Client: The target is an AsmA-like C-terminal domain-containing protein from Bacteroidota: MSNQFQDLLNALIKAKLPDINTAVPLAIRNRGLDPMINVTSGSQTIGSINLGICTADATASYVLQNLNGLSTLRINSLAITSIVAPKDGLSLHGTVQLNATVTSNLGIHLGGSFRAGCGFLKPSVGLGGNVTISSVSINATGDFDATIGNQICLTHIEISHPGLNYGGVNVNIDGLGIFNSLLHPLEGFILGLVKGPIISLIEGAVTPAINNALNGIFPQCTSLA

The starting design is a 63-residue minibinder: MSEEEKKEKLKKLFPFFTAIAKGILEEMKEEIKEGNISEEQAIKYLKSMFKSFLKEVEKILNE

Predicted starting complex, target first:
């Protein structure tokens, strides 16, 4: 006989998945994650050269803001993957696995300024554009707690080990005017920010939103057979 | 330094210097128009800038 408790608890989770998928987008919006107004900003020197009379450089002052699309996240599956032996025979705990997709592209607005030159001969142009992150999915693990009595009750689920994957990243810069020869290096820098720290920021922001939604759904109980 | 490494350095240097030169030239036009520098002074500055750029190219080719 397969583990009857695991089967019952997984059936209970599956029955609540529609409610979870209503609650998660709300939690994301309520936490200010769609849109996330402030993503990151900073300054990056693309290069420098000593011209003798001065040191010339090309520097971007960038702002990445208005991350949108995270509230289209949908949990495809949430399932118990193991049960750990109960301490007292009246409780259960173990592990869960979550798979989710963000069903729209993620979008981020790029703003700021770009300057290149030397000393007082260093004009600036506006920096603008957008970033698109496509085919975003999340695979995560976590833990559950349950009780056994007249009913079996799933009392708590917590996700704690997120992994965000994506199909592609597109960086579109509106142009740098007289500085267009540096467009590709700047695109490369922005791409690196997205693939590294911005992906990490999204992972860290989304996990509490999912857990907040789960805390609003559970506990839930079902009858023992 | 390998010939491939020299090519890669030059591929980065030329777009960078192009942007610097365009920025400097654009601002010089405004400074001349405002009377803050003369055309003669601007030419001297440009000659010095291109001389320095050529020295950087020479360093890469001779490494």
């Amino acid at each position: 006989m397969s583990n009857q408790f695991q089967d019952l608890l997984n059936a209970l989770i599956k029955a609540k998945l529609p409610d979870i998928n209503t609650a998660v987008p709300l939690a994301i919006r309520n936490r200010g994650l769609d849109p996330m107004i402030n993503v990151t900003s900073g300054s990056q020197t693309i290069g420098s050269i000593n011209l003798g009379i001065c040191t010339a450089d090309a520097t971007a002052s960038y702002v990445l803001q208005n991350l949108n699309g995270l509230s289209t996240l949908r949990i495809n599956s949430l399932a118990i993957t193991s049960i750990v032996a109960p301490k007292d025979g009246l409780s259960l705990h173990g592990t869960v696995q979550l798979n989710a997709t963000v069903t729209s592209n993620l979008g981020i607005h790029l703003g700021g300024s770009f300057r290149a030159g030397c000393g007082f001969l260093k004009p600036s142009v506006g920096l603008g554009g957008n970033v698109t992150i496509s085919s975003v999915s999340i695979n995560a693990t976590g833990d559950f707690d349950a009780t056994i009595g007249n009913q079996i009750c799933l009392t708590h689920i917590e996700i704690s080990h997120p992994g965000l994957n994506y199909g592609g990243v597109n960086v579109n810069i509106d142009g740098l005017g007289i500085f267009n020869s540096l467009l590709h290096p700047l695109e490369g820098f922005i791409l690196g920010l997205v693939k590294g720290p911005i992906i990490s920021l999204i992972e860290g922001a989304v996990t509490p939103a999912i857990n907040n939604a789960l805390n609003g759904i559970f506990p839930q109980c079902t009858s023992l057979a | 330094m390998s010939e491939e490494e020299k090519k890669e350095k030059l591929k980065k240097l030329f777009p960078f210097f192009t942007a610097i030169a365009k920025g400097i030239l654009e601002e010089m036009k405004e400074e001349i128009k405002e009377g803050n520098i003369s055309e003669e002074q601007a030419i001297k500055y440009l000659k010095s800038m291109f001389k320095s750029f050529l020295k950087e190219v020479e360093k890469i080719l001779n490494e």

How does it sit?

Consultant: Every structure and outcome here comes from computed predictions, not measurements. Helix 1 supplies most of the interface. Its F16 and I20 lie against the target's strands, P15, T18, A19, K22 and E26 meet the target loop spanning I178 to L182, and I24, E27, M28 and E31 gather around target F120 and L121. From helix 2, Y45, M49, S52 and E56 line the target's I49, L51 and I53.

Client: Is binding worse or better with F16M+Y45D?

Consultant: Worse, by prediction. Binder F16 covers a patch including target I49, A58 and L182, while binder Y45 rests on target I53 and L121. With both rings gone, the variant cannot be placed reliably, and either mutation could be responsible.

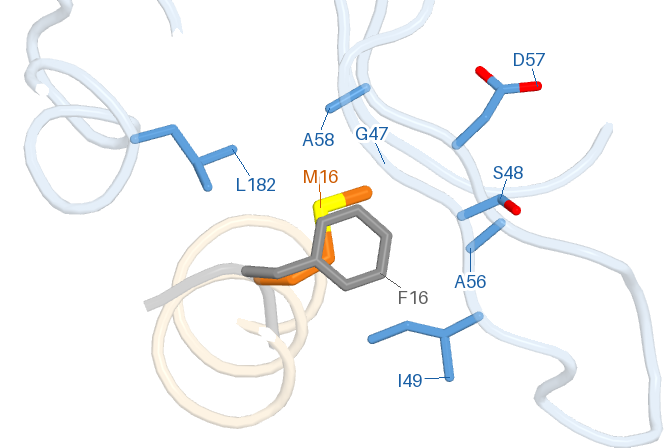
F16M, old side chain gray and new orange, with target residues including I49, A58 and L182 in blue. Throughout, dashed lines are the polar contacts of just the one model drawn; the text goes by what most predictions agree on, which may be fewer bonds.

Client: Would one expect E27M to bind less well than the incumbent, the best design so far?

Consultant: Yes, far weaker binding is expected. Binder E27 lies against target L121 and P123. Methionine looks compatible with those nonpolar neighbors, yet no dependable binding mode emerges, so a charge here may matter.

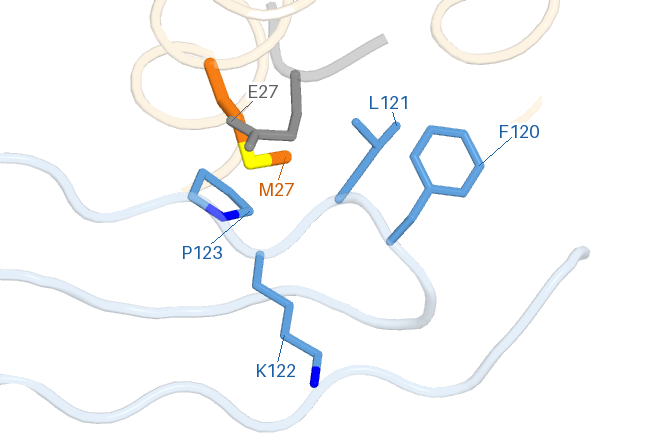
E27M beside target F120, L121, K122 and P123.

Client: Is the M28R variant a stronger binder or a weaker one?

Consultant: A much weaker one, as modelled, with no trustworthy placement. Binder M28 touches target L121, and arginine's charged tip is presumably a poor partner for that leucine.

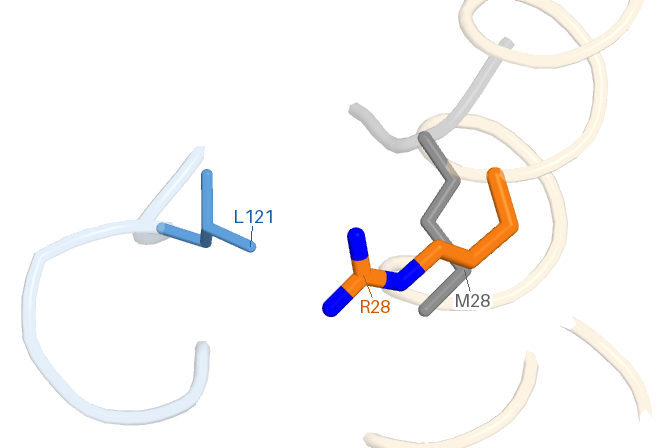
M28R beside target L121.

Client: Does E31Q+S52G make the binder stickier?

Consultant: Yes, it is predicted to be stickier, and becomes the incumbent. Binder Q31 keeps the glutamate's contact with target F120. Binder S52 leans on target L51, whereas glycine only grazes target N50 and L51, and binder S48 now reaches target I53. Losing a side chain may let helix 2 settle, or a neutral amide may suit the phenylalanine; the trial cannot separate these effects.

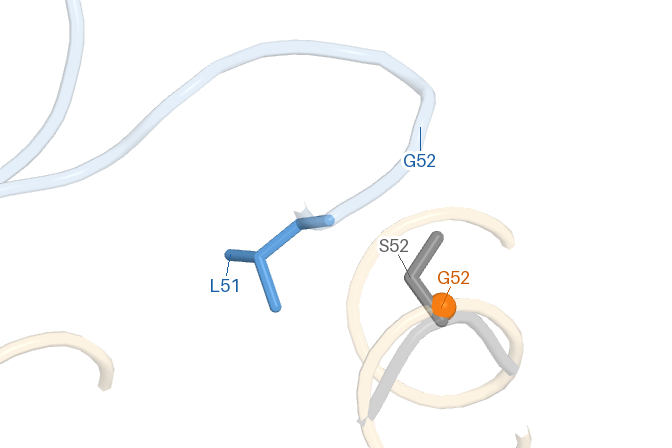
S52G beside target L51 and G52.

Client: How does I24Y+F53M change affinity?

Consultant: Predicted affinity stays about the same, so the incumbent stands. Binder Y24 keeps target L121 and adds target C118, and binder M53 meets target L51 more fully than phenylalanine does. Among other shifts, binder F17 gains target I49 while binder Y45 loses target L121. Gains and losses may cancel.

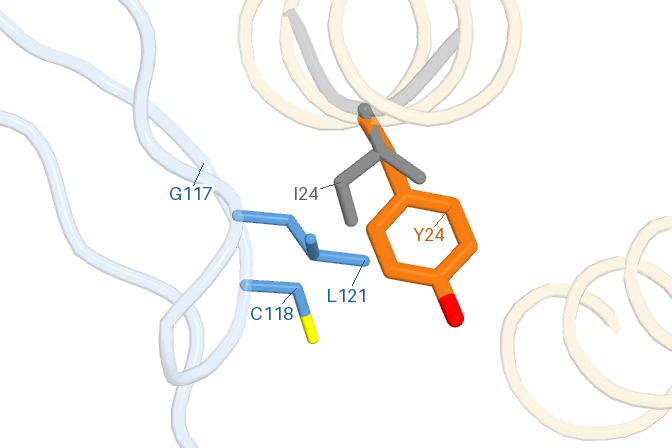
I24Y beside target G117, C118 and L121.

Client: Is binding worse or better with G23L?

Consultant: It is computed to be worse. Binder G23 skims target A116, L121, P123, I178 and F179. Leucine presses on target A116 and P123, but binder I20 loses target D57 and binder E26 loses target I178. The added bulk may prop helix 1 away from the surface.

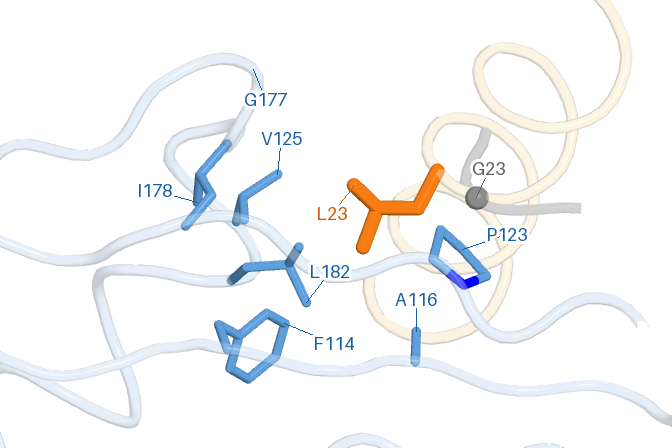
G23L among target residues including A116, P123 and I178.

Client: Would F16M alone be expected to weaken binding?

Consultant: Yes, weaker binding is anticipated. Methionine retains target G47, I49, A58 and L182 but gives up target S48 and D57. Binder I20 also loses target D57, and binder E56 loses target I49. A flexible, unbranched chain may fit this patch less snugly.

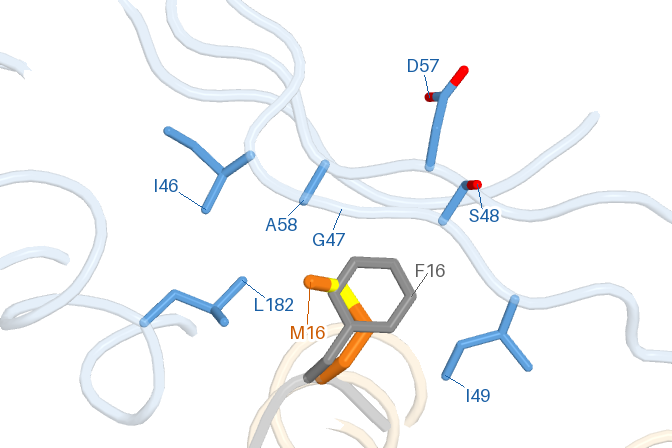
F16M against target residues including G47, I49, A58 and L182.

Client: Which better describes F53Y, stronger than the incumbent or weaker?

Consultant: Weaker, in the prediction. Either ring only brushes target I49 and L51, yet binder P15, I20 and K22 lose packing against target S181, D57 and I178, respectively. The local contacts do not explain this.

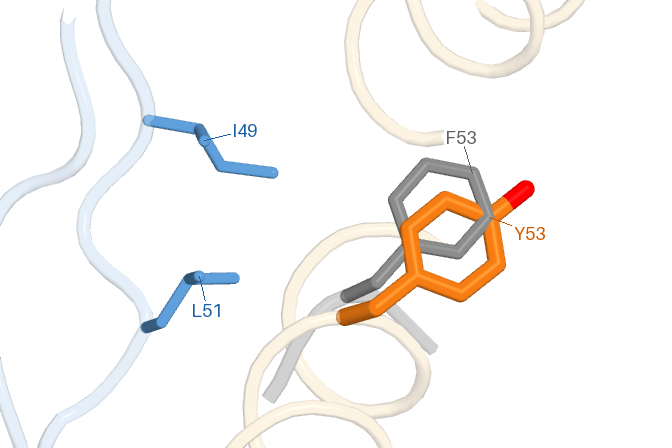
F53Y near target I49 and L51.

Client: Does I24H+Q31A make it stickier?

Consultant: No, the modelled variant is far less sticky, and its position is uncertain. Binder I24 and Q31 cover target L121 and F120, respectively. A more polar histidine and a short alanine could each leave that greasy loop poorly matched.

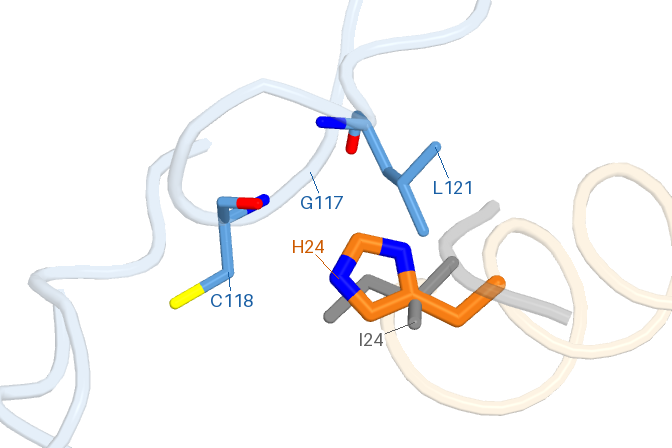
I24H beside target G117, C118 and L121.

Client: What does I20V+E27F do to affinity?

Consultant: It probably lowers it, going by the prediction. The shorter binder V20 keeps target A56 and G117 but misses target D57 and A116. Binder F27 holds target L121 without P123, and binder M28 slips off that leucine. Both sites lose packing, so neither takes the blame alone.

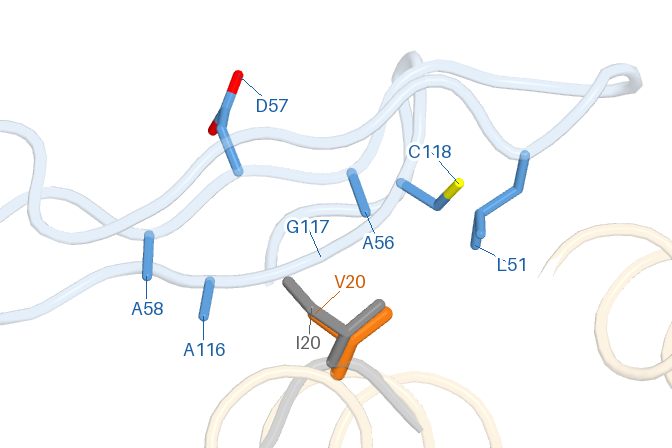
I20V facing target residues including A56, D57, A116 and G117.

Client: Is binding worse or better with A19F+Y45E?

Consultant: Far worse, as computed, with no credible docked arrangement. Binder A19 nestles against target F179 and L182 and makes a backbone hydrogen bond to target S181; phenylalanine may not fit there. Glutamate meanwhile puts a charge where binder Y45 meets target I53 and L121. Either could be costly.

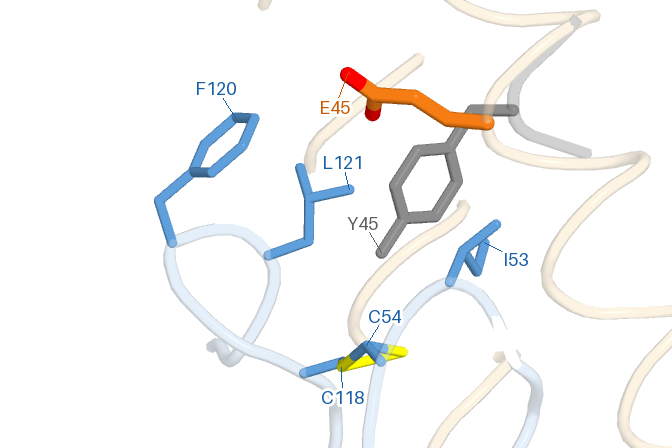
Y45E laid onto the earlier design's pose, near target residues including I53 and L121.

Client: Would one anticipate weaker binding from A19Q+S48A?

Consultant: Yes, that is the prediction. Binder Q19 keeps alanine's partners and hydrogen-bonds to target S181, binder A48 still touches target I53, and binder Y45 gains a hydrogen bond to the backbone of target C118. However, binder P15 loses its hydrogen bond and packing with target S181, and binder I20 loses target D57. New hydrogen bonds need not bring a net gain.

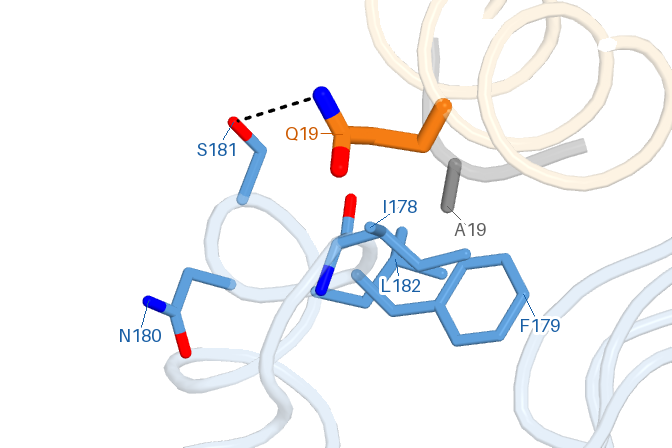
A19Q beside the target loop from I178 to L182.

Client: Is A19N a stronger binder or a weaker one?

Consultant: A weaker one is predicted. Asparagine bonds to target S181 and keeps target L182 but leaves target F179. Binder P15 again comes away from target S181, and binder I20 loses target A56. Together, the trials at binder position 19 suggest a space best suited to a small residue.

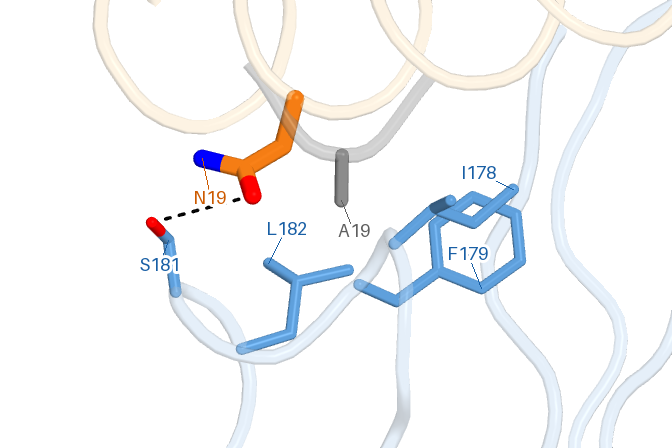
A19N beside target I178, F179, S181 and L182.

Client: Does F17Y+F53L make the binder stickier?

Consultant: No, it is expected to be less sticky. Binder Y17 meets target L51 as phenylalanine does, while binder L53 grazes that leucine but no longer target I49. Packing of binder P15 on target S181 and binder I20 on target D57 disappears. Either mutation might disturb how the helices fit together.

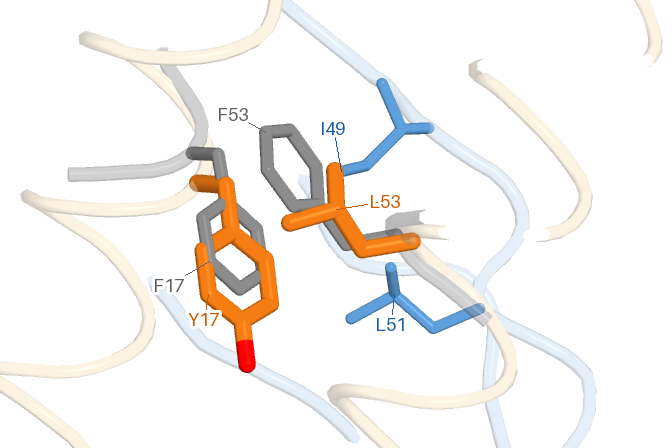
F17Y+F53L near target I49 and L51.

Client: How does E27K change affinity?

Consultant: It raises predicted affinity, and the mutation joins E31Q+S52G in the incumbent. Lysine lies against target L121 and P123 just as glutamate does, so contacts alone do not explain the gain. Its long hydrocarbon stem may cover them while its tip stays in water. Methionine and phenylalanine offer no such charged tip.

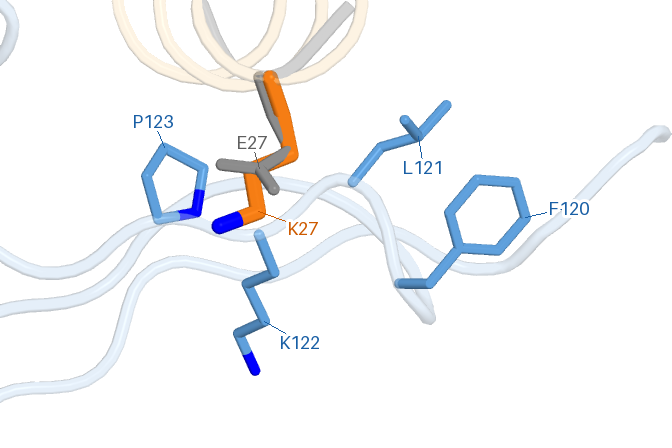
E27K beside target F120, L121, K122 and P123.

Client: Is binding worse or better with K22W+S48V?

Consultant: The prediction is far worse, and yields no reliable complex. Binder K22 rests on target I178, and binder S48 on target I53. Greasier residues might seem apt for isoleucines, but tryptophan is bulky and valine is a modest helix former. Which mutation matters is unresolved.

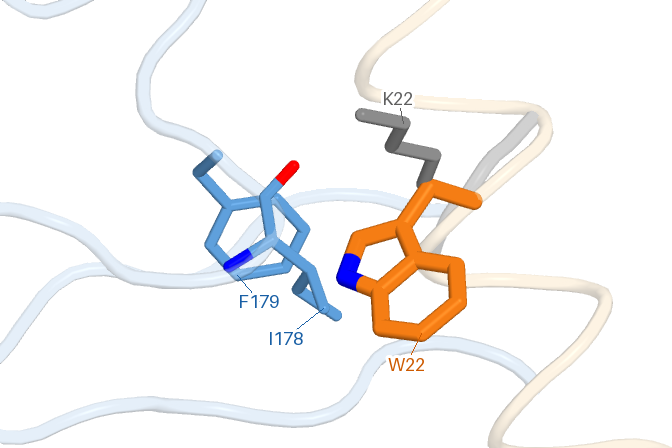
K22W laid onto the earlier design's pose, beside target I178 and F179.

Client: Would one expect M49A to bind less well than the incumbent?

Consultant: Yes, much weaker binding is expected, with no clear placement. In the incumbent, binder M49 makes only glancing contact with target L51 and I53, seemingly too little to explain the drop. It may support the binder's own fold.

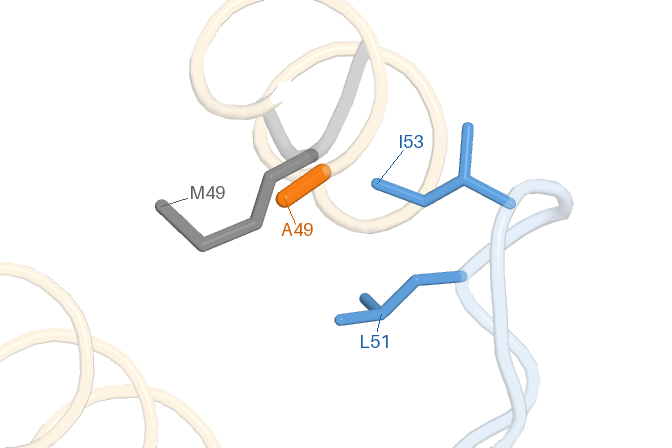
M49A laid onto the earlier design's pose, near target L51 and I53.

Client: Which better describes F16L, stronger or weaker?

Consultant: Stronger, as modelled, and it becomes the incumbent. Leucine keeps target G47, S48, I49 and L182 while releasing target D57 and A58. Binder L13, F17 and I20 all gain target I49, although binder I20 leaves target A116 and G117. A compact, branched side chain may let its neighbors close around that isoleucine in a way methionine does not.

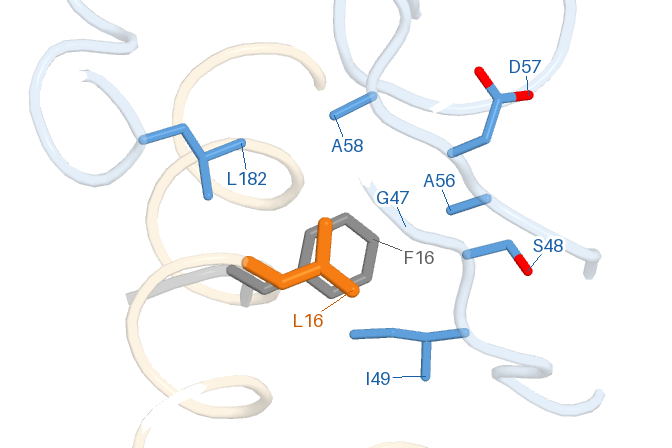
F16L against target residues including G47, S48, I49 and L182.

Client: Which design comes out best overall?

Consultant: The one carrying F16L+E27K+E31Q+S52G, which has a confidently modelled interface and is predicted to bind far better than the start: MSEEEKKEKLKKLFPLFTAIAKGILEKMKEQIKEGNISEEQAIKYLKSMFKGFLKEVEKILNE

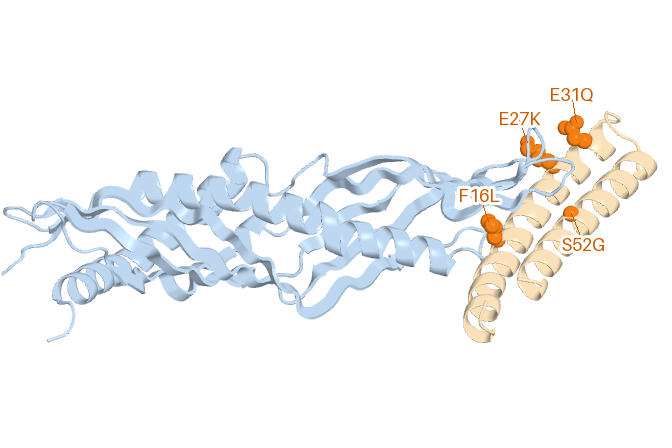
The whole final complex, target pale blue and binder pale orange, with side chains that differ from the start as orange spheres.

Client: What does this target want from a binder?

Consultant: The predictions favor a hydrophobic cluster of binder L13, L16, F17 and I20 around target I49, with leucine preferred to phenylalanine, and phenylalanine to methionine, at position 16. They favor small residues at binder positions 19 and 23, and keeping the backbone hydrogen bonds from binder P15 and A19 to target S181. Around target L121, they favor binder I24, M28 and Y45 for nonpolar packing, with a charged residue, preferably lysine, at 27. Binder Q31 and G52 are supported only as a pair, and Y24 with M53 is tolerated.

They argue against bulk at binder positions 19 and 23, a purely nonpolar residue at 27, arginine at 28, trimming M49 to alanine and adding a hydroxyl to F53. Acidic replacements for binder Y45 also look unfavorable, though they appear only alongside other mutations.